Q: The target is ribosome-binding factor A from Phytoplasma: MKNISIQRRTSLIKELMVGIINNVIQNDQIGHISITDVELSNDLSFSTIYYTILKDSKENLLLVANLIKENKKRIRSQLANELKQIKKIPDLIFKYDRSYEEGAKIDKILKDLKE

The starting antibody Fv, with heavy (HC) and light (LC) chains each numbered sequentially, is: VH: EVQLVESGGGLIQPGGSLRLSCAASGLTISSQVLSWVRQAPGKGLEWVSVIEPDGSTYYADSVKGRFTISRDNSKNTLYLQMNSLRAEDTAVYYCARYYFVLWSWGQGTLVTVSS VL: DIQMTQSPSSLSASVGDRVTITCQASQDILLFLNWYQQKPGKAPKLLIYDASNSLTGVPSRFSGSGSGTDFTFTISSLQPEDIATYYCQQDESDPWTFGQGTRLEIK

Predicted structure:
């Protein structure tokens, strides 16, 4: 069970990150970057940000990953600005959320069985 | 400058009702985790209630069914409605705001419940 | 509920002394332990969060350590203005619970 302190911190980071990442990364090919989940490590030093994009071609997945890599420092700096009174904020790890892919795979299997 | 200012405390007879207010300035309460914490004279600190940004509320067992936490976002004010007051509810009541890892506290308001 | 037990309940020390206060949780709370200072007639003031992280503006003589169930708060060189009651508090789970407090006095 996720403790309440982690839950509250990850919920706030998720809320802030949607605005931050889409402000820092503006690319018509990628479009809007959705934040699907946020995790915080047990030692509180790392936060994993899970994201998706609607046009999830292989080309676009590589592009969004590179844009995030190039802008990670800027993204973290904007998060730090939102949390000004805190001396230590977590380092950010971005991962593409593959749970949607697994759900779509299962849905396709179910549809194939009904045909 | 974040400020939390409690008001509405006073002397009340057992069984009575009282509403505490916590006016916030320098922050917007709608996106915050907000809490009431009390301290009986000469005693330690006791958590009373919390309200989440999504409106979810939680209460200590000692006050469940008698106290109601709420907020008015247009007035930037947190409330604690206290009904069926008992002598053991006598305390200084603090409002507190949690933002990521930070707890900010108001100055407190005294509630005295006695015949 | 998670019980928080502080030791000692009261303490008398001289200016310049190293002061140590301990806090024990009834179950594993990882790092989610805060330390507060409360002066008479005032609200509690957060000094240390997540067991060991001091807030901006907190004097360097205040520190915290520990994880799991055993936590320590230290004042490296006691100053006259440090007269207060000190509380540990867990926020790992609701309800947040506080230690009973440690009253610190200067000899």
């Amino acid at each position: 069970m996720k403790n309440i302190s982690i839950q509250r911190r990850t919920s706030l980071i998720k809320e802030l990150m949607v605005g931050i990442i889409n402000n820092v990364i503006q690319n018509d090919q990628i479009g809007h970057i959705s934040i699907t989940d946020v995790e915080l490590s047990n030692d509180l030093s790392f936060s994993t940000i899970y994201y998706t994009i609607l046009k999830d071609s292989k080309e676009n997945l590589l592009l969004v990953a590179n844009l995030i890599k190039e802008n990670k420092k800027r993204i973290r700096s904007q998060l730090a600005n939102e949390l000004k009174q805190i001396k230590k904020i977590p380092d950010l790890i971005f991962k593409y959320d593959r749970s949607y892919e697994e759900g779509a795979k299962i849905d396709k299997i179910l549809k194939d069985l009904k045909e | 400058e974040v400020q939390l200012v409690e008001s509405g405390g006073g002397l009340i007879q057992p069984g009575g009702s009282l509403r505490l207010s916590c006016a916030a300035s320098g922050l917007t309460i709608s996106s915050q985790v907000l809490s009431w914490v009390r301290q009986a004279p000469g005693k330690g600190l006791e958590w009373v209630s919390v309200i989440e940004p999504d409106g979810s509320t939680y209460y200590a067992d000692s006050v469940k069914g008698r106290f109601t936490i709420s907020r008015d976002n247009s007035k930037n004010t947190l409330y604690l409605q206290m009904n069926s007051l008992r002598a053991e509810d006598t305390a200084v009541y603090y409002c507190a705001r949690y933002y990521f890892v930070l707890w900010s506290w108001g100055q407190g308001t005294l509630v005295t419940v006695s015949s | 509920d998670i019980q928080m037990t502080q030791s000692p309940s009261s303490l008398s020390a001289s200016v310049g002394d190293r002061v140590t206060i301990t806090c024990q949780a009834s179950q594993d709370i990882l790092l989610f332990l805060n330390w507060y200072q409360q002066k008479p007639g005032k609200a509690p003031k957060l000094l240390i969060y997540d067991a060991s992280n001091s807030l901006t503006g907190v004097p360097s003589r205040f520190s915290g350590s520990g994880s799991g169930t055993d936590f320590t708060f230290t004042i490296s060189s006691l100053q006259p203005e440090d007269i207060a009651t000190y509380y540990c508090q867990q926020d790992e789970s609701d309800p947040w619970t506080f230690g009973q407090g440690t009253r610190l006095e200067i000899k």

A: All structures and binding outcomes here are computed predictions, not measurements.

Q: HC Ser31 grazes target Glu15, and LC Leu55 grazes target Lys87. Is HC S31R with LC L55V better, worse or the same for binding?

A: About the same, by prediction, so the starting design remains the current lead. HC Arg31 forms a salt bridge with target Glu15, while LC Val55 stays marginal. The new charge pair may only repay the cost of shedding water.

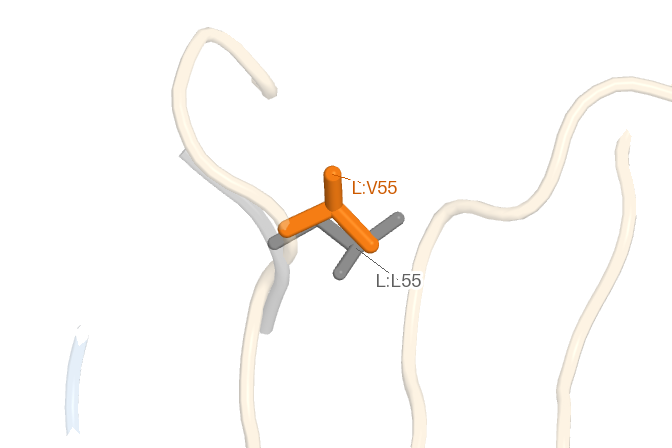
LC L55V, with the old side chain gray and the new orange; target residues, blue in close-ups, are too distant to appear. In every panel, a dashed line is a polar contact in that particular model; a bond that most other predictions lack is treated as absent in the text.

Q: HC Tyr99 rests against target Leu12 and Leu83 and hydrogen-bonds to the Glu82 backbone, while LC Ser93 skims target Ile4. Does HC Y99F with LC S93A disrupt association?

A: No, predicted association is essentially unaffected, and the current lead stays. HC Phe99 keeps both leucine contacts, and LC Ala93 still skims target Ile4. The Glu82 bond goes, as does one from HC Tyr98 to target Ser5, suggesting neither is essential.

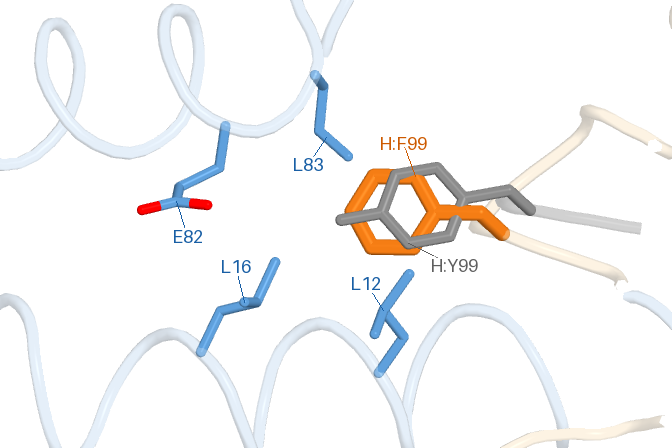
HC Y99F beside target Leu12, Leu16, Glu82 and Leu83.

Q: HC Phe100 nestles among target Arg9, Leu12, Ile13, Leu83 and Ile86; LC Thr56 brushes target Gln85 and Lys87. Does HC F100D with LC T56I damage the interface?

A: Yes, modelled binding suffers, and no reliable pose emerges. A carboxylate in that largely hydrophobic pocket is a plausible cause, though the two mutations are not separated.

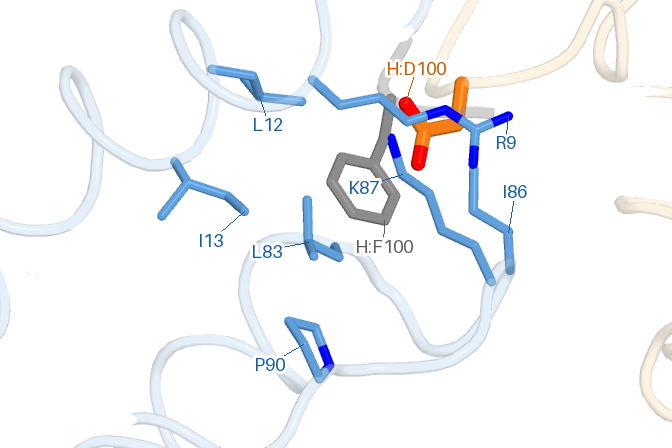
HC F100D among target Arg9, Leu12, Ile13, Leu83 and Ile86.

Q: HC Tyr99 and Phe100 share target Leu12 and Leu83. How do HC Y99R and F100A affect the favorability of binding?

A: It is predicted to go down. The placement is uncertain, but removing both rings probably leaves the target's hydrophobic patch poorly covered.

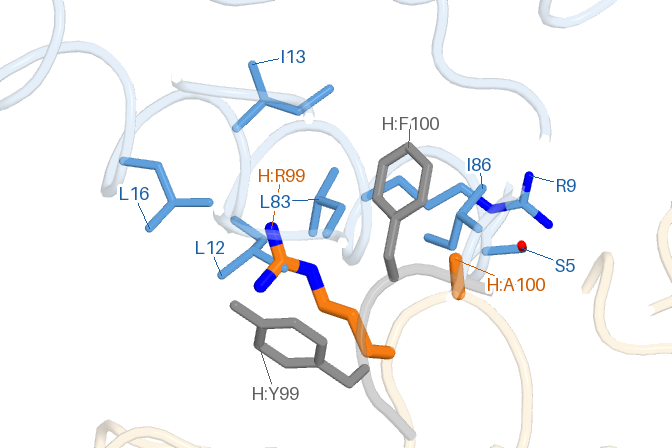
HC Y99R and F100A laid onto the earlier pose, near target Arg9, Leu12, Leu83 and Ile86.

Q: HC Tyr98 contacts target Ser5 and Arg8, LC Tyr49 meets target Ile86, and LC Glu92 touches target Asn3 and bonds backbone to backbone with Ile4. With HC Y98N, LC Y49L and LC E92D, does binding drop?

A: Yes, predicted binding drops, with no dependable pose. All three side chains shrink, which may loosen packing in several places.

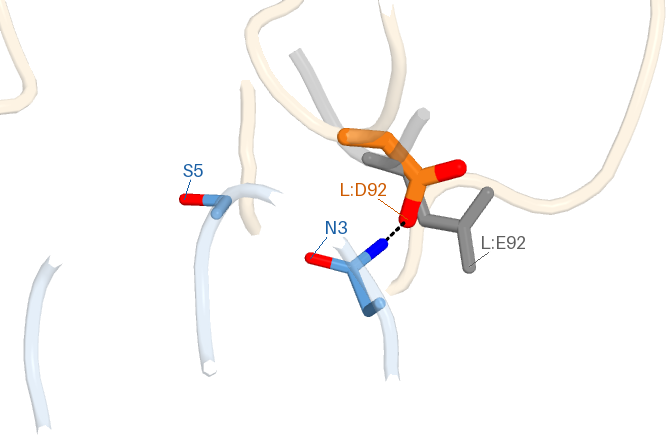
LC E92D beside target Asn3 and Ser5.

Q: HC Phe100 occupies the hydrophobic pocket, and LC Leu31 hardly reaches target Asp43. Will HC F100W with LC L31F bind worse?

A: No, it is predicted to bind better and becomes the current lead. HC Trp100 keeps the pocket contacts, reaches target Pro90 and hydrogen-bonds through its backbone to target Arg9. LC Phe31 takes over target Leu44 from LC Phe32 and Asp50. Either larger side chain could be improving the fit.

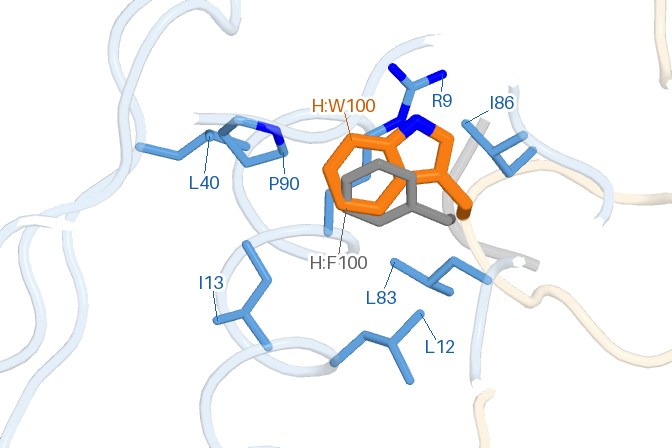
HC F100W among target Arg9, Leu12, Ile13, Leu83, Ile86 and Pro90.

Q: HC Tyr98 hydrogen-bonds to target Ser5 and leans on Arg8, while HC Leu102 has no steady contact. How does HC Y98L with L102M compare with the current lead?

A: Predicted binding is about the same, so neither is kept. HC Leu98 retains target Arg8, and HC Met102 reaches target Gln85 and Ile86. The added packing may offset lost hydrogen bonds, including the one to Ser5.

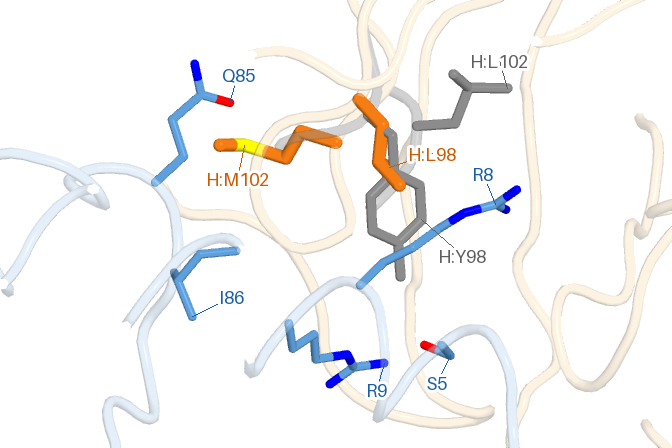
HC Y98L and L102M with target Ser5, Arg8, Gln85 and Ile86.

Q: HC Tyr99 covers target Leu12 and Leu83, next to HC Trp100 in the pocket. Do HC Y99F and W100L disrupt association?

A: Yes, predicted association is severely disrupted, leaving no trustworthy pose. Since Y99F is tolerated in an earlier variant, the likelier cause is leucine underfilling the pocket.

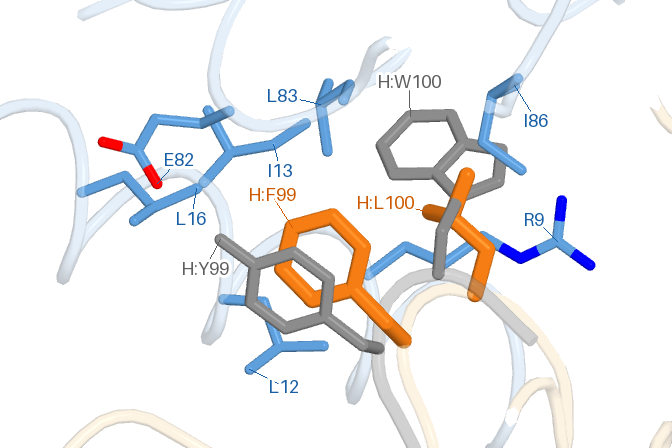
HC Y99F and W100L among target Arg9, Leu12, Ile13, Leu83 and Ile86.

Q: LC Phe32 lies against target Asn3, Ser5 and Ile6, and LC Asp50 forms a salt bridge with target Arg9. Do LC F32P and D50E damage the interface?

A: Yes, computed binding suffers badly, and the antibody cannot be placed with confidence. Proline removes an aromatic face and may distort the loop, while the longer glutamate may misplace the charge.

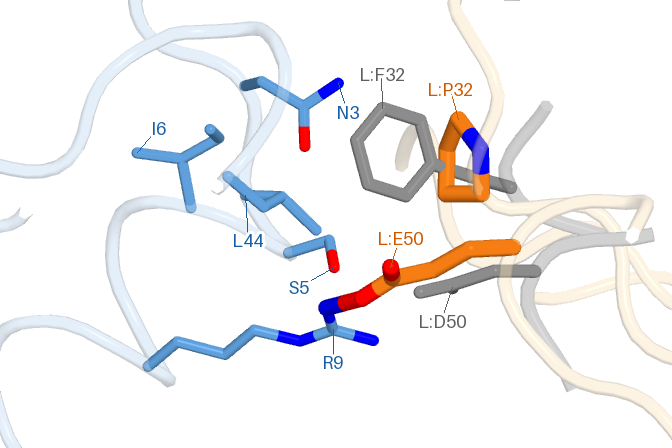
LC F32P and D50E near target Asn3, Ser5, Ile6 and Arg9.

Q: HC Tyr99 bonds to the target's Glu82 backbone, and LC Glu92 meets target Asn3 and Ile4. What does HC Y99F with LC E92L do to the favorability of binding?

A: It goes up in the prediction, making this the current lead. HC Phe99 loses that bond but keeps target Leu12 and Leu83. LC Leu92 preserves the Asn3 contact and the backbone bond to Ile4. The contacts don't explain the gain, though shedding an unpaired charge might help.

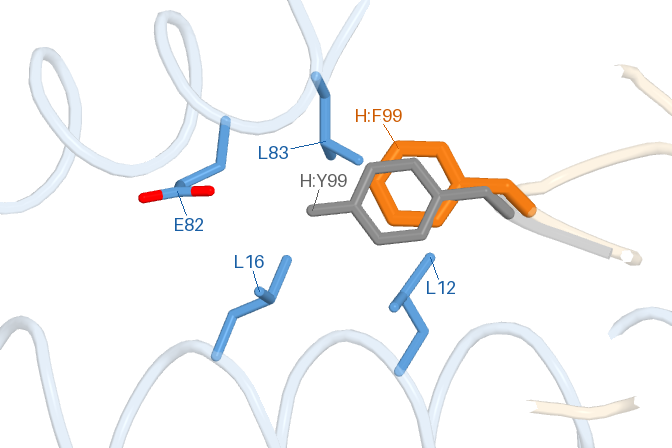
HC Y99F with target Leu12, Leu16, Glu82 and Leu83.

Q: HC Val50 only brushes target Arg8, as LC Ser93 does target Ile4. Judge HC V50W with LC S93L: does binding drop?

A: Yes, predicted binding drops steeply. HC Trp50 presses against target Ile4 and Arg8, and LC Leu93 reaches target Met1. Those added contacts don't account for the loss; crowding is one possibility.

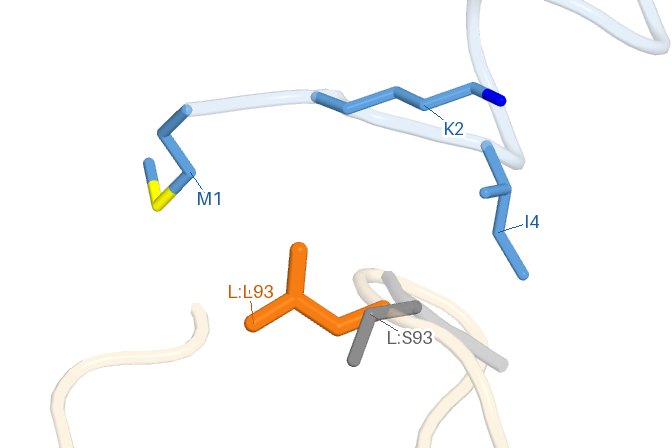
LC S93L beside target Met1, Lys2 and Ile4.

Q: HC Val33 sits against target Arg8, which HC Tyr58 just grazes. Is HC V33D with Y58F going to bind worse?

A: Yes, far worse by prediction, even though HC Asp33 gains a salt bridge to target Arg8. HC Phe58 makes no steady contact. HC Glu52 and LC Asp94 already pair with that arginine, so another acid may bring repulsion and a burial cost.

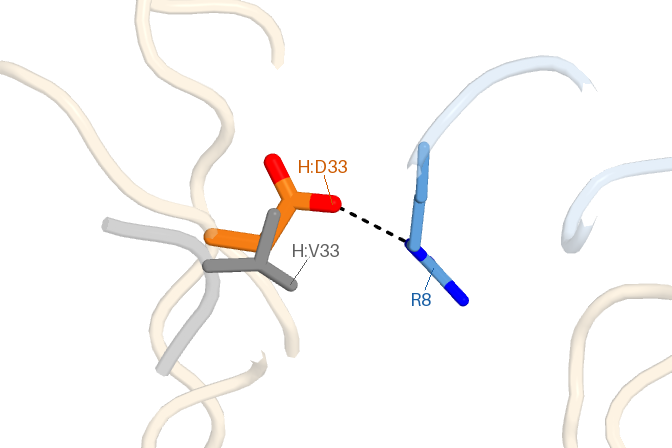
HC V33D beside target Arg8.

Q: LC Phe31 covers target Asp43 and Leu44. In the framework, LC Tyr49 touches target Ile86 and hydrogen-bonds to the Lys87 backbone. Is LC F31Y with Y49N better, worse or the same?

A: Much worse, as modelled. LC Tyr31 has no lasting contact, and LC Asn49 scarcely reaches target Arg9 and Ile86. Lost aromatic packing at either site could be responsible.

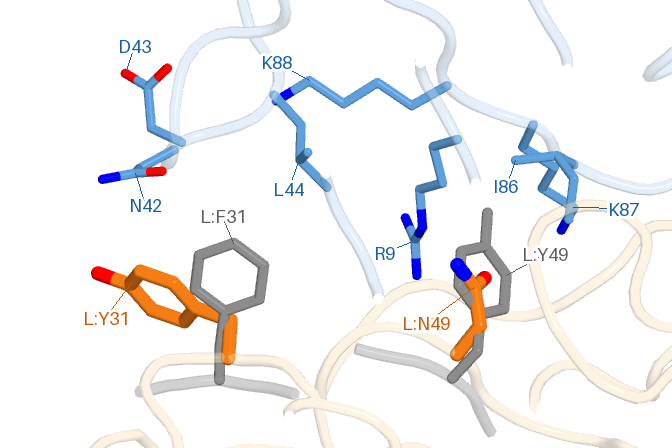
LC F31Y and Y49N with target Arg9, Asp43, Leu44, Ile86 and Lys87.

Q: HC Tyr98 meets target Ser5 and Arg8, HC Leu102 lacks a steady partner, and LC Trp96 lies against target Ile4 and Arg8. Do HC Y98L, HC L102M and LC W96L disrupt association?

A: No, predicted association is promoted, and this becomes the current lead. HC Leu98 touches target Arg8, HC Met102 target Gln85, and LC Leu96 target Ile4. HC Val101 now reaches target Arg9, and LC Asp91 bonds backbone to backbone with target Ser5. The HC pair is neutral on an earlier lead, so the smaller LC Leu96 may let the loops settle, perhaps only in this combination.

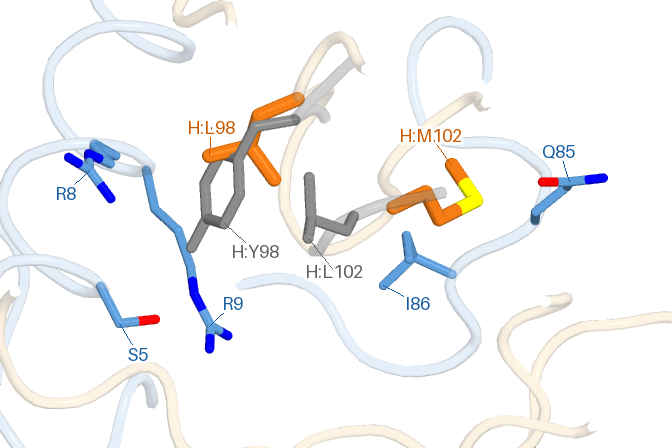
HC Y98L and L102M near target Ser5, Arg8, Arg9, Gln85 and Ile86.

Q: LC Phe32 covers target Asn3, Ser5 and Ile6, LC Asp50 pairs with target Arg9, and LC Ser54 hydrogen-bonds to target Lys87. Do LC F32K, D50W and S54Q damage the interface?

A: Yes, binding is expected to suffer greatly. LC Lys32 keeps only target Ser5, LC Trp50 trades the salt bridge for packing against target Arg9 and Leu44, and LC Gln54 retains the hydrogen bond. Removing an acid and adding a lysine near Arg9 probably spoils the charge match.

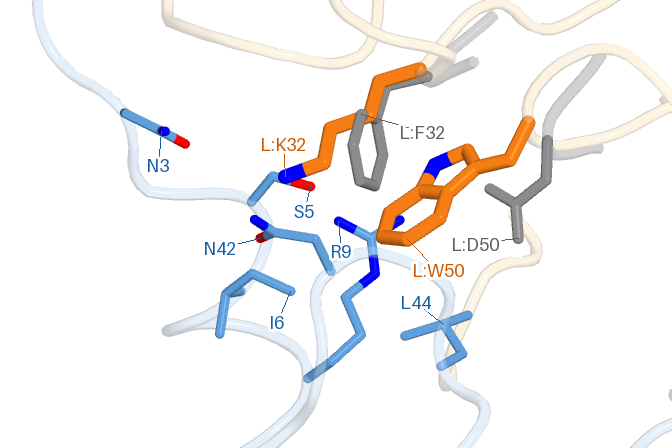
LC F32K and D50W with target Asn3, Ser5, Ile6, Arg9 and Leu44.

Q: HC Val50 and LC Ser93 lightly touch target Arg8 and Ile4, respectively. How does HC V50Y with LC S93M affect the favorability of binding?

A: Computed favorability goes down. HC Tyr50 merely grazes target Arg8, and LC Met93 skims target Lys2 and Ile4. The contacts offer no clear cause, though both variants enlarging this pair lose ground.

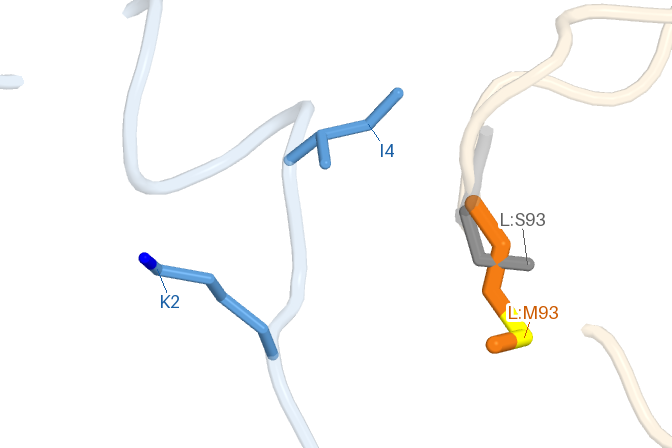
LC S93M beside target Lys2 and Ile4.

Q: Which design is best overall?

A: The one carrying HC Y98L, Y99F, F100W and L102M with LC L31F, E92L and W96L. It is predicted to bind far better than the start, with a confidently modelled interface: VH: EVQLVESGGGLIQPGGSLRLSCAASGLTISSQVLSWVRQAPGKGLEWVSVIEPDGSTYYADSVKGRFTISRDNSKNTLYLQMNSLRAEDTAVYYCARLFWVMWSWGQGTLVTVSS VL: DIQMTQSPSSLSASVGDRVTITCQASQDILFFLNWYQQKPGKAPKLLIYDASNSLTGVPSRFSGSGSGTDFTFTISSLQPEDIATYYCQQDLSDPLTFGQGTRLEIK

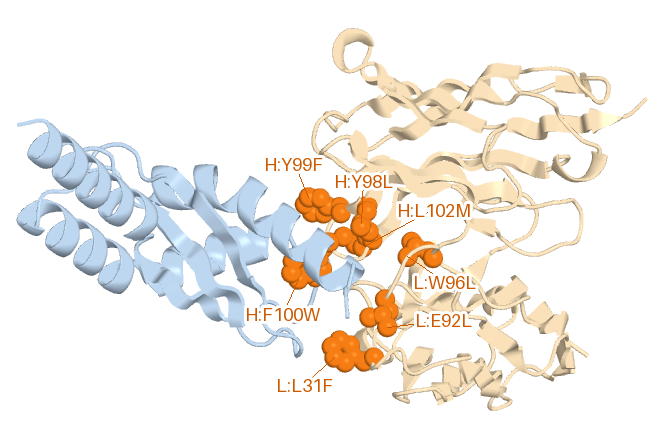
The final complex, with the target pale blue, the binder pale orange and the changed side chains as orange spheres.

Q: What does this target want from a binder?

A: The predictions favor a large aromatic at HC 100, filling the pocket of target Arg9, Leu12, Ile13, Leu83, Ile86 and Pro90, beside a ring at HC 99 that needs no hydroxyl. They also favor aromatics at LC 31, 32 and 49, against target Leu44, Ile6 and Ile86, respectively. Acids suit the target's arginines: HC Glu52 and LC Asp94 for Arg8, and LC Asp50 for Arg9. Leucines at HC 98, LC 92 and LC 96 work in combination with HC Met102.

They disfavor small or charged residues in the pocket, another acid near target Arg8, lost charge pairing at target Arg9, and added bulk at HC 50 and LC 93 together. Because the mutations come in groups, each single-position preference remains an inference.